# A nanobody against a Bacillaceae bacteriocin immunity protein, mutation by mutation

The starting design was a 122-residue nanobody that sat against a mostly helical surface of a bacteriocin immunity protein from Bacillaceae, using all three CDRs and part of its framework.

Target sequence: MVLIEDLLNRLRHDSETIEKEMLLDTFNRIFLSQRVEPIFAQQQLIVLNEAYDDSPKKDFRSILVTAKKLAAEREYGIGLNHLLGTILSLASSKKQQNPPHQR

Starting nanobody: QWQLVESGGGLVQAGGSLRLSCTASGFTGRIEIMGWYRQTAGNEREWVAFIQDNGNTVYADSVKGRFTISRDNAKNTVYLQMNSLKPEDTAVYYCAALTRRGPSYSSSKIYWGQGTPVTVSS

Predicted complex (target, then binder):
């Protein structure tokens, strides 16, 4: 819970970059806090590592979007695609993008 | 037919070092992750260190800076170098391996060694 709040705060700061070690450590701690079996958590970190390596700017938000796409292709048992979708959605809604301008 | 063969456990004085080994053989799929858990009496197993097949490593906070995991891909063997050992490191250490058996990660399976006891005396 506290780890997810810290993550959301970082995602709301535009164009924030992240180091690979920080990315992997953050998500490892989230998985362990949700009682994911530790060695299975490592399997999920492989997806995040690939998304990091695929990101030319290393910006945090685009890494998570890429990881969500990769997770969907792999059908993970702990629902990494769902977790990332929830995180990204919560970050956007709390930032308040002012939806009425789209009318 | 698969085997995880552990070695290197024993009795050592506090401040000392040990090197654990775990050799995998007989696996038909790719081993994506190998590593170590440990367990003390009356407690749940806790993870210690993992190494991915791409070489990335991760350590539990209690062992960072003292333990180093490494791999010899030619021998399908992982090592745990344990330095500056403390009495609280006393546990049975288990090698673990995770494979993926198909295109979906939902078919992954965990394999366990039998454990190698480590005792660190004061």
């Amino acid at each position: 819970m506290v780890l997810i709040e810290d993550l959301l705060n970082r995602l709301r700061h535009d164009s924030e970059t992240i180091e690979k070690e920080m990315l992997l450590d953050t998500f490892n701690r989230i998985f362990l806090s949700q009682r994911v079996e530790p060695i299975f958590a490592q399997q999920q970190l492989i997806v995040l590592n690939e998304a990091y390596d695929d990101s030319p700017k290393k910006d945090f938000r685009s890494i998570l979007v890429t990881a969500k796409k990769l997770a969907a292709e792999r059908e993970y048992g702990i629902g990494l695609n769902h977790l990332l979708g929830t995180i990204l959605s919560l970050a956007s809604s709390k930032k308040q993008q002012n939806p009425p301008h789209q009318r | 037919q698969w085997q995880l063969v552990e070695s290197g456990g024993g009795l050592v004085q506090a401040g000392g070092s040990l090197r654990l080994s775990c050799t995998a053989s007989g696996f038909t799929g790719r081993i994506e992750i190998m590593g170590w858990y440990r367990q003390t009496a009356g407690n749940e197993r806790e993870w210690v260190a993992f190494i991915q097949d791409n070489g990335n490593t991760v350590y539990a906070d209690s062992v960072k800076g003292r333990f180093t995991i490494s791999r010899d891909n030619a021998k399908n063997t992982v090592y745990l170098q344990m330095n500056s050992l403390k009495p609280e490191d006393t546990a049975v250490y288990y090698c673990a391996a995770l494979t993926r058996r198909g295109p979906s990660y939902s078919s992954s399976k965990i394999y366990w060694g039998q454990g190698t006891p480590v005792t660190v005396s004061s």

All structures and binding changes here were predicted computationally, and none was checked by measurement. Numbering is sequential along each chain and follows no antibody scheme.

The binder's Ile33, Tyr37, Phe50, Leu98 and Ile110 surrounded target Ile39 and covered its neighbors. Binder Glu32 and Ser108 hydrogen-bonded to target Gln43, while Gln52 and Asn56 of CDR2 bonded to the target's Gln42 backbone and Asn49, respectively. Farther out, binder Asp61 formed a salt bridge with target Arg29, and Tyr105 of CDR3 lay against the target loop carrying Arg74 and Tyr76.

## CDR2 and the CDR3 tip

Making Val58Ser + Ser104Lys in this binder raised predicted binding. Val58 had only grazed target Asn28 and Gln42, whereas the serine hydroxyl hydrogen-bonded to Gln42. In CDR3, Ser104 had brushed target Glu75, and lysine made similarly light contact with Glu75 and Arg74. The new hydrogen bond was a plausible cause, though neither mutation was tested alone. Both were carried forward in the best design so far.

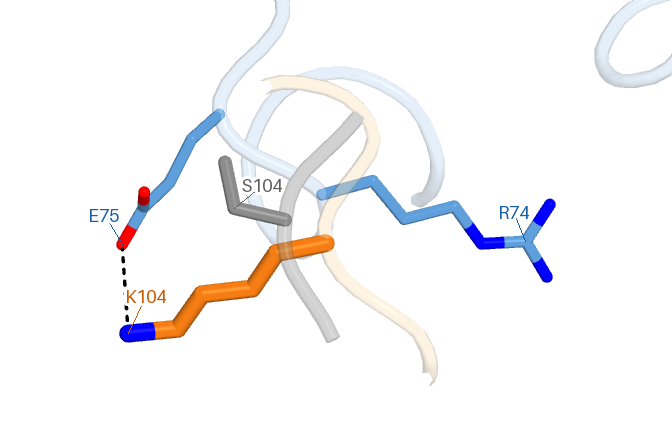
Ser104Lys beside target Arg74 and Glu75, with the old side chain gray, the new one orange and target residues blue. These views use one predicted model apiece and draw its polar contacts as dashes; some don't hold up in repeat predictions, and the text doesn't count them.

The predicted effect of Pro103Asp + Tyr105Ser on binding was unfavorable. Tyr105 had rested on target Arg74 and Pro103 had skimmed it, but neither replacement held a steady contact. Binder Glu32 gained a hydrogen bond to target Tyr76, while binder Trp47 lost its packing on target Leu32. The CDR3 tip probably needed more surface against the loop, and the pair was dropped.

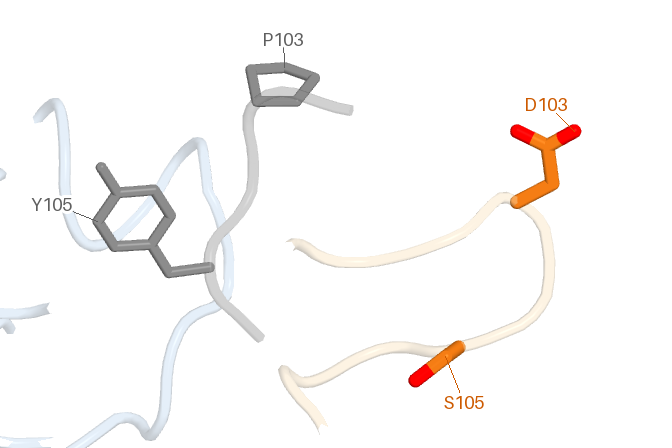
Pro103Asp + Tyr105Ser, with the old binder laid onto the new pose and no target residue near enough to draw.

## CDR1 on the helix, CDR3 on the loop

Ile33Pro seemed to hurt predicted binding badly. Isoleucine had packed against target Ile39, Gln42, Gln43 and Ile46, and with proline the binder could not be placed reliably. Proline has less reach and restricts the backbone, either of which could have disturbed this patch.

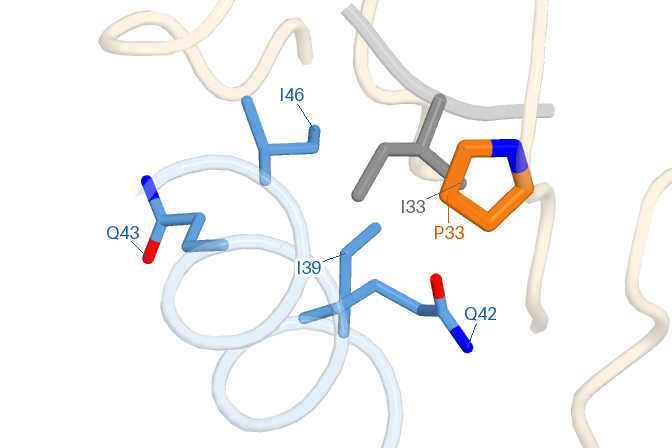
Ile33Pro with target Ile39, Gln42, Gln43 and Ile46.

With Tyr105Gly, modelled binding went down. The ring's contact with target Arg74 vanished, and glycine merely grazed target Glu75. Binder Ser108 picked up target Tyr76, but binder Trp47 again came away from target Leu32. This single mutation showed that the tyrosine mattered, presumably because its broad face suited the arginine, although added loop flexibility may have contributed.

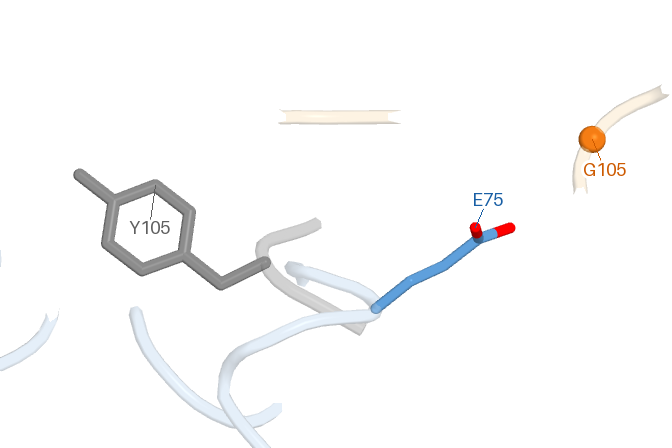
Tyr105Gly near target Glu75, with the old binder laid onto the new pose.

Pro103Trp + Lys104Ser had essentially no effect on computed binding. Tryptophan touched target Arg74 as lightly as proline had, and serine kept only a marginal contact with target Glu75. Undoing Lys104 at no apparent cost hinted that Ser58 explained the earlier gain, but the tryptophan could have masked a loss. The best design so far kept Pro103 and Lys104.

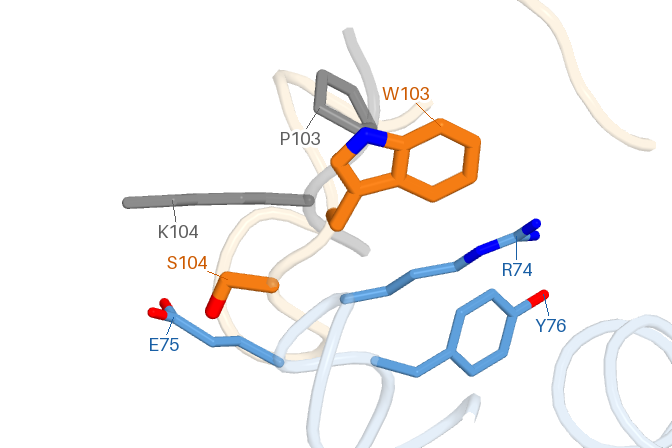
Pro103Trp + Lys104Ser with target Arg74, Glu75 and Tyr76.

## Around target Ile39

In the predictions, Ile33Asn + Arg100Gln appeared to weaken binding greatly, leaving no dependable bound arrangement. Arg100 had only just reached target Gln43, whereas Ile33 had covered the helix from target Ile39 to Ile46. A polar amide on that largely nonpolar patch was the likelier problem, though the two effects were not separated.

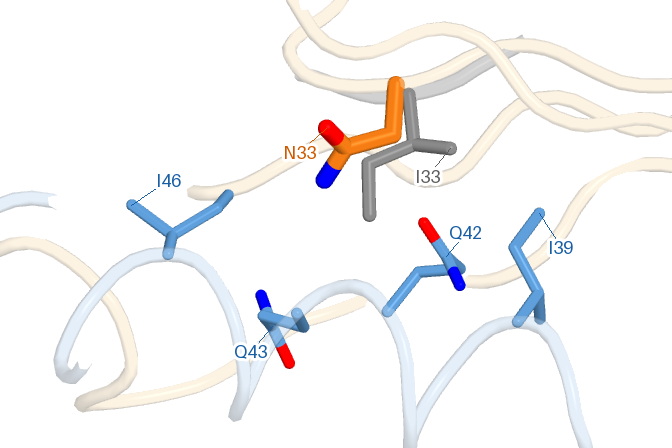
Ile33Asn laid onto the earlier pose, with target Ile39, Gln42, Gln43 and Ile46.

Introducing Phe50Tyr + Lys104His sent predicted binding sharply down, and the binder's position became uncertain. Phe50 had pressed against target Pro38, Ile39 and Gln42, while Lys104 had only skirted the target loop. There may have been no room or bonding partner for the added hydroxyl, but the histidine could not be excluded as a cause.

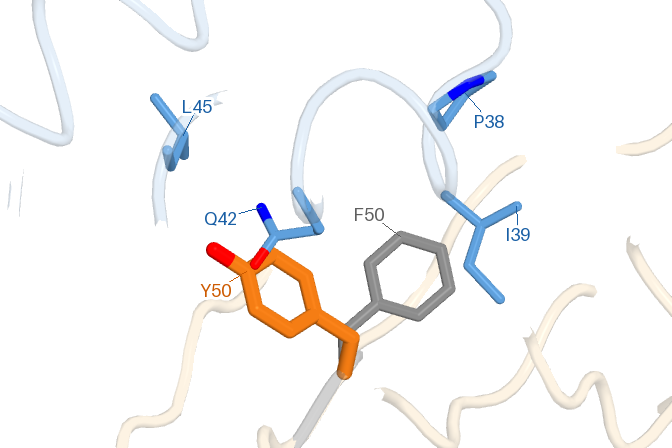
Phe50Tyr laid onto the earlier pose, with target Pro38, Ile39, Gln42 and Leu45.

For Ala96Ile + Ser108Thr, the computed effect was strongly unfavorable, with no trustworthy complex to inspect. Ala96 had lightly touched target Ile39, and Ser108 had hydrogen-bonded to target Gln43. Both replacements add a branch next to the backbone, so crowding of the interface or of CDR3 itself was a reasonable guess.

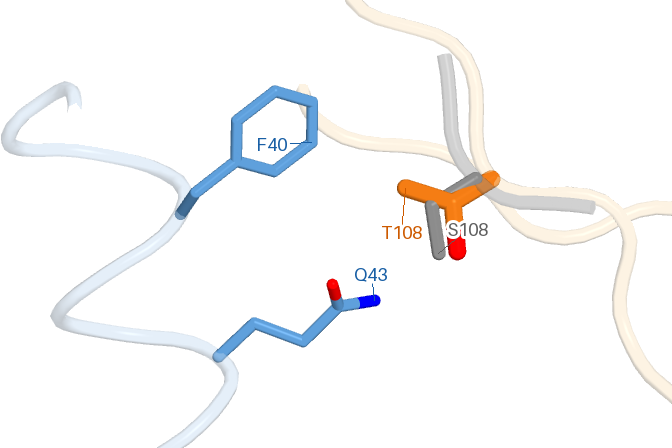
Ser108Thr laid onto the earlier pose, with target Phe40 and Gln43.

Phe50Leu + Asn56Gln looked very damaging to modelled binding. Leucine removed the flat ring from target Pro38, Ile39 and Gln42, and glutamine lengthened the side chain that had bonded to target Asn49. Both kept their general chemistry, which suggested that shape mattered, but the model was too uncertain to show new contacts.

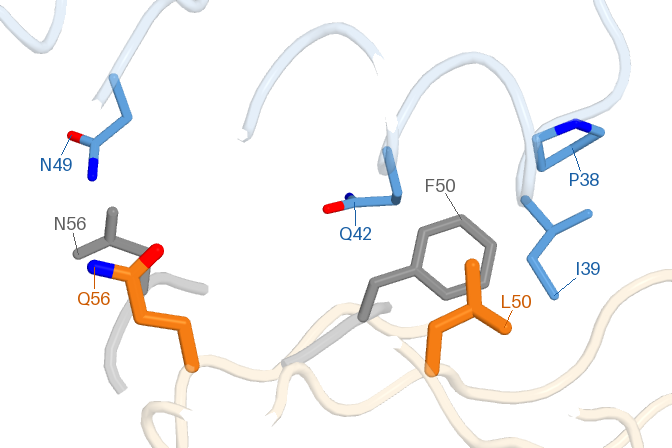
Phe50Leu + Asn56Gln with target Pro38, Ile39, Gln42 and Asn49.

When Phe50Asn + Tyr105Leu went in, predicted binding fell steeply and no convincing placement emerged. The variant gave up two aromatic rings, one over target Pro38 and Ile39 and one against target Arg74. Earlier replacements of Tyr105 had cost less, which pointed toward position 50 without isolating it.

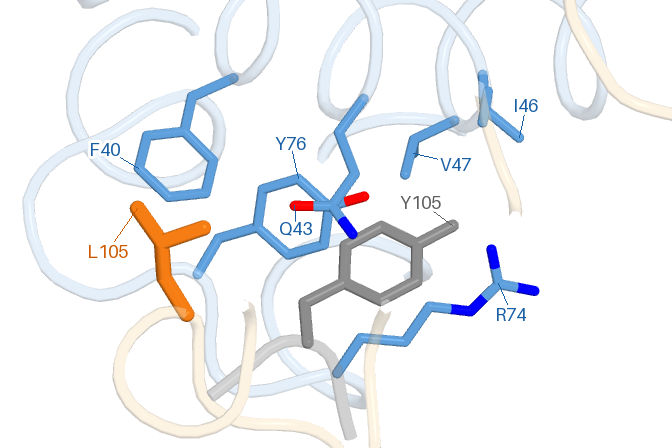
Tyr105Leu laid onto the earlier pose, with target residues including Phe40, Gln43, Arg74 and Tyr76.

The modelled effect of Ile33His + Ile110Leu was severely unfavorable, and the binding geometry was unresolved. Both isoleucines had packed against target Ile39, with Ile110 also covering target Phe40. A polar ring on one side and altered branching on the other may have spoiled that fit. The best design so far still carried only Val58Ser + Ser104Lys.

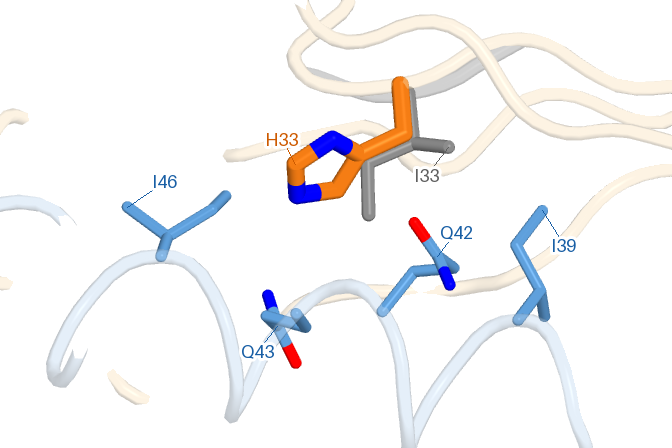
Ile33His laid onto the earlier pose, with target Ile39, Gln42, Gln43 and Ile46.

## Along the helix toward target Ile46 and Asn49

Asn56Ile seemed to help predicted binding. Asparagine had hydrogen-bonded to target Asn49, and isoleucine packed against that residue instead. A hydrogen bond at an interface edge competes with water and often earns little, so covering the spot with nonpolar surface may have been worth more. Ile56 joined the best design so far.

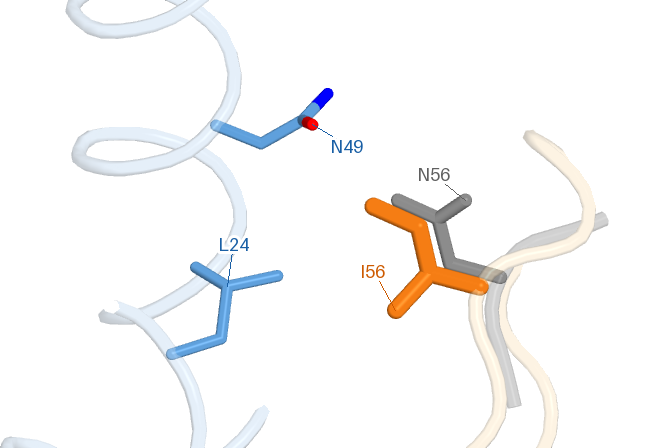
Asn56Ile with target Leu24 and Asn49.

Adding Ile33Trp made computed binding drop a long way. Ile33 had been nestled against target Ile39, Gln42 and Gln43, and the variant found no well-defined seat. Tryptophan was probably too large. Together with the proline, asparagine and histidine variants, this suggested a need for isoleucine's shape as well as its hydrophobicity.

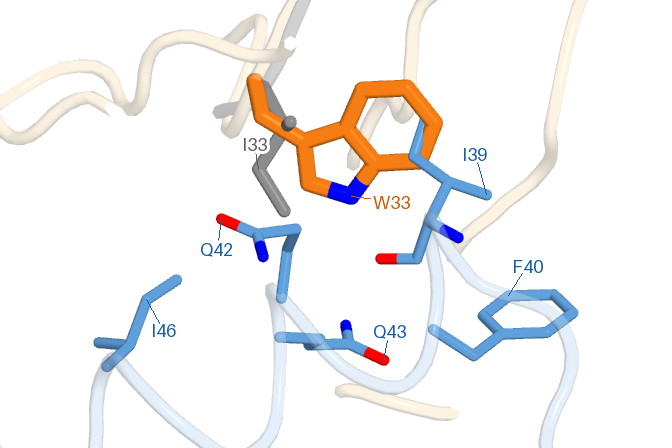
Ile33Trp laid onto the earlier pose, with target Ile39, Phe40, Gln42, Gln43 and Ile46.

Glu32Arg + Ser108Arg had a favorable effect on predicted binding. Glu32 by then made only a faint contact with target Gln43, whereas Arg32 lay against target Ile46 and hydrogen-bonded to target Tyr76, roles that suit arginine's long stem and polar tip. Arg108 gave up serine's bond to target Gln43 and just brushed target Phe40 and Glu75.

Elsewhere, binder Gln52 gained a hydrogen bond to target Gln42, binder Lys104 formed a backbone-to-backbone hydrogen bond with target Glu75, and binder Tyr105 traded packing on target Tyr76 for Glu75. The gain could have come from either arginine or from this wider settling, and both mutations were carried forward.

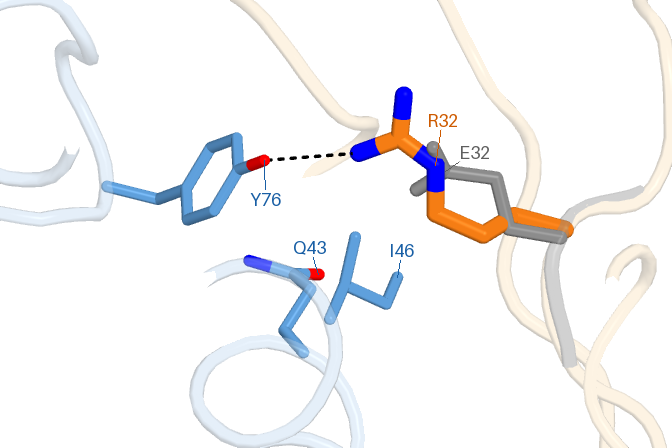
Glu32Arg with target Gln43, Ile46 and Tyr76.

## The CDR2 face and the CDR3 flank

Gln52Met + Asn54Tyr appeared to do major harm to modelled binding, and no reliable complex resulted. Gln52 had hydrogen-bonded to both the backbone and side chain of target Gln42 while resting on target Ile46. Methionine could not reproduce that amide's bonding. Asn54 had scarcely touched target Asn49, but a bulky tyrosine there might also have interfered.

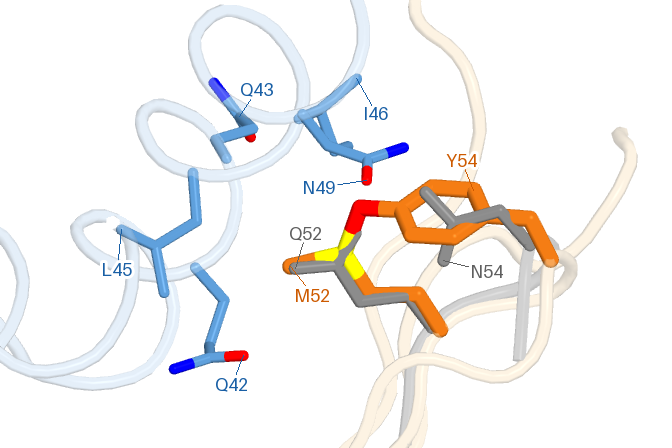
Gln52Met + Asn54Tyr laid onto the earlier pose, with target Gln42, Gln43, Leu45, Ile46 and Asn49.

With Phe50Met + Ser58Asp, predicted binding plunged and the binder's placement was doubtful. A flexible chain replaced the ring over target Pro38 and Ile39, and a charged carboxylate replaced the hydroxyl bonded to target Gln42. Either could have been responsible. Every variant that changed Phe50 fared much worse, though each carried a second mutation.

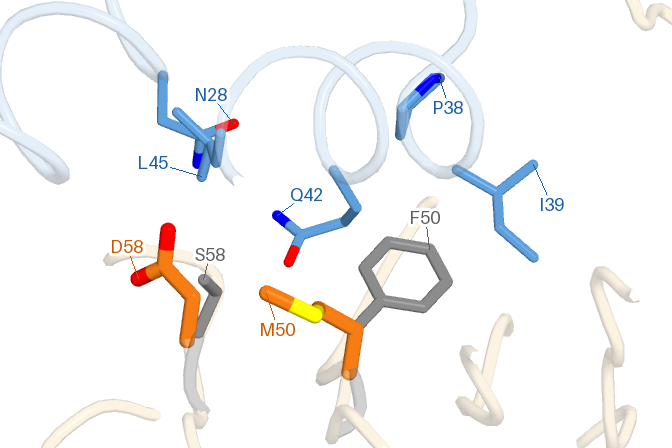
Phe50Met + Ser58Asp laid onto the earlier pose, with target Asn28, Pro38, Ile39, Gln42 and Leu45.

The computed effect of Ala97Tyr + Pro103Asp was unfavorable. Tyrosine made no more of target Ile39 than alanine's glancing contact had, and aspartate lost proline's light touch on target Arg74 and Tyr76. These small contact changes did not explain the decline well, and neither mutation was kept.

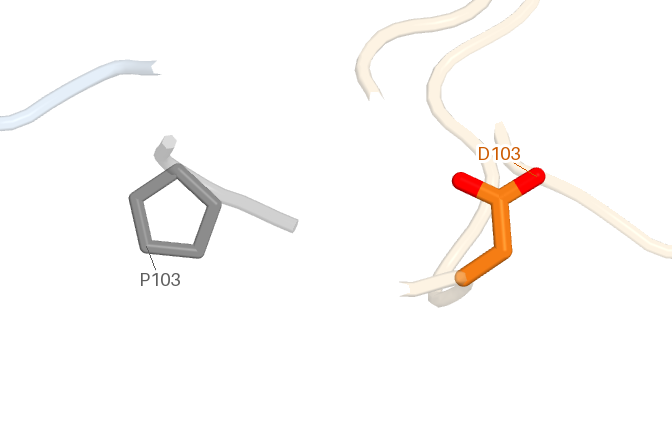
Pro103Asp, with the old binder laid onto the new pose and no target residue near enough to draw.

## The interface as a whole

The best design overall carried Glu32Arg + Asn56Ile + Val58Ser + Ser104Lys + Ser108Arg. It was predicted to bind far better than the starting nanobody, with a confidently modelled interface.

Final sequence: QWQLVESGGGLVQAGGSLRLSCTASGFTGRIRIMGWYRQTAGNEREWVAFIQDNGITSYADSVKGRFTISRDNAKNTVYLQMNSLKPEDTAVYYCAALTRRGPKYSSRKIYWGQGTPVTVSS

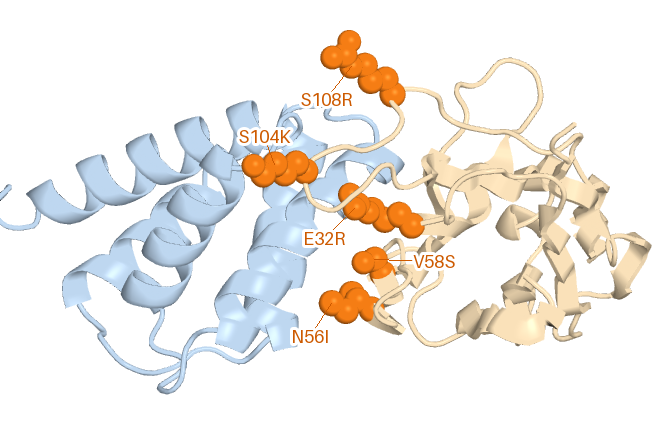
The whole final complex, with the target pale blue, the binder pale orange and side chains that differ from the start as orange spheres.

The predictions favored a closely fitted nonpolar core around target Pro38, Ile39 and Phe40, built from binder Ile33, Tyr37, Trp47, Phe50, Leu98 and Ile110. The evidence was firmest for isoleucine at 33 and, from paired mutations only, phenylalanine at 50. Beside that core, target Gln42 was best served by neutral hydrogen-bonding partners, the binder's Gln52 amide and Ser58 hydroxyl.

At the edges, the predictions favored isoleucine at binder position 56, which ended up against target Leu24 and Asn49, and arginines at 32 and 108 as a pair, with Arg32 reaching target Ile46 and Tyr76. They also favored keeping binder Tyr105 against the target loop, while positions 103 and 104 tolerated some change. They argued against proline, polar or oversized residues at 33, replacing the ring at 50, and shrinking 105. Aspartate at 58 or 103, methionine at 52 and added bulk at 54, 96 or 97 were also suspect, although each appeared only in combination.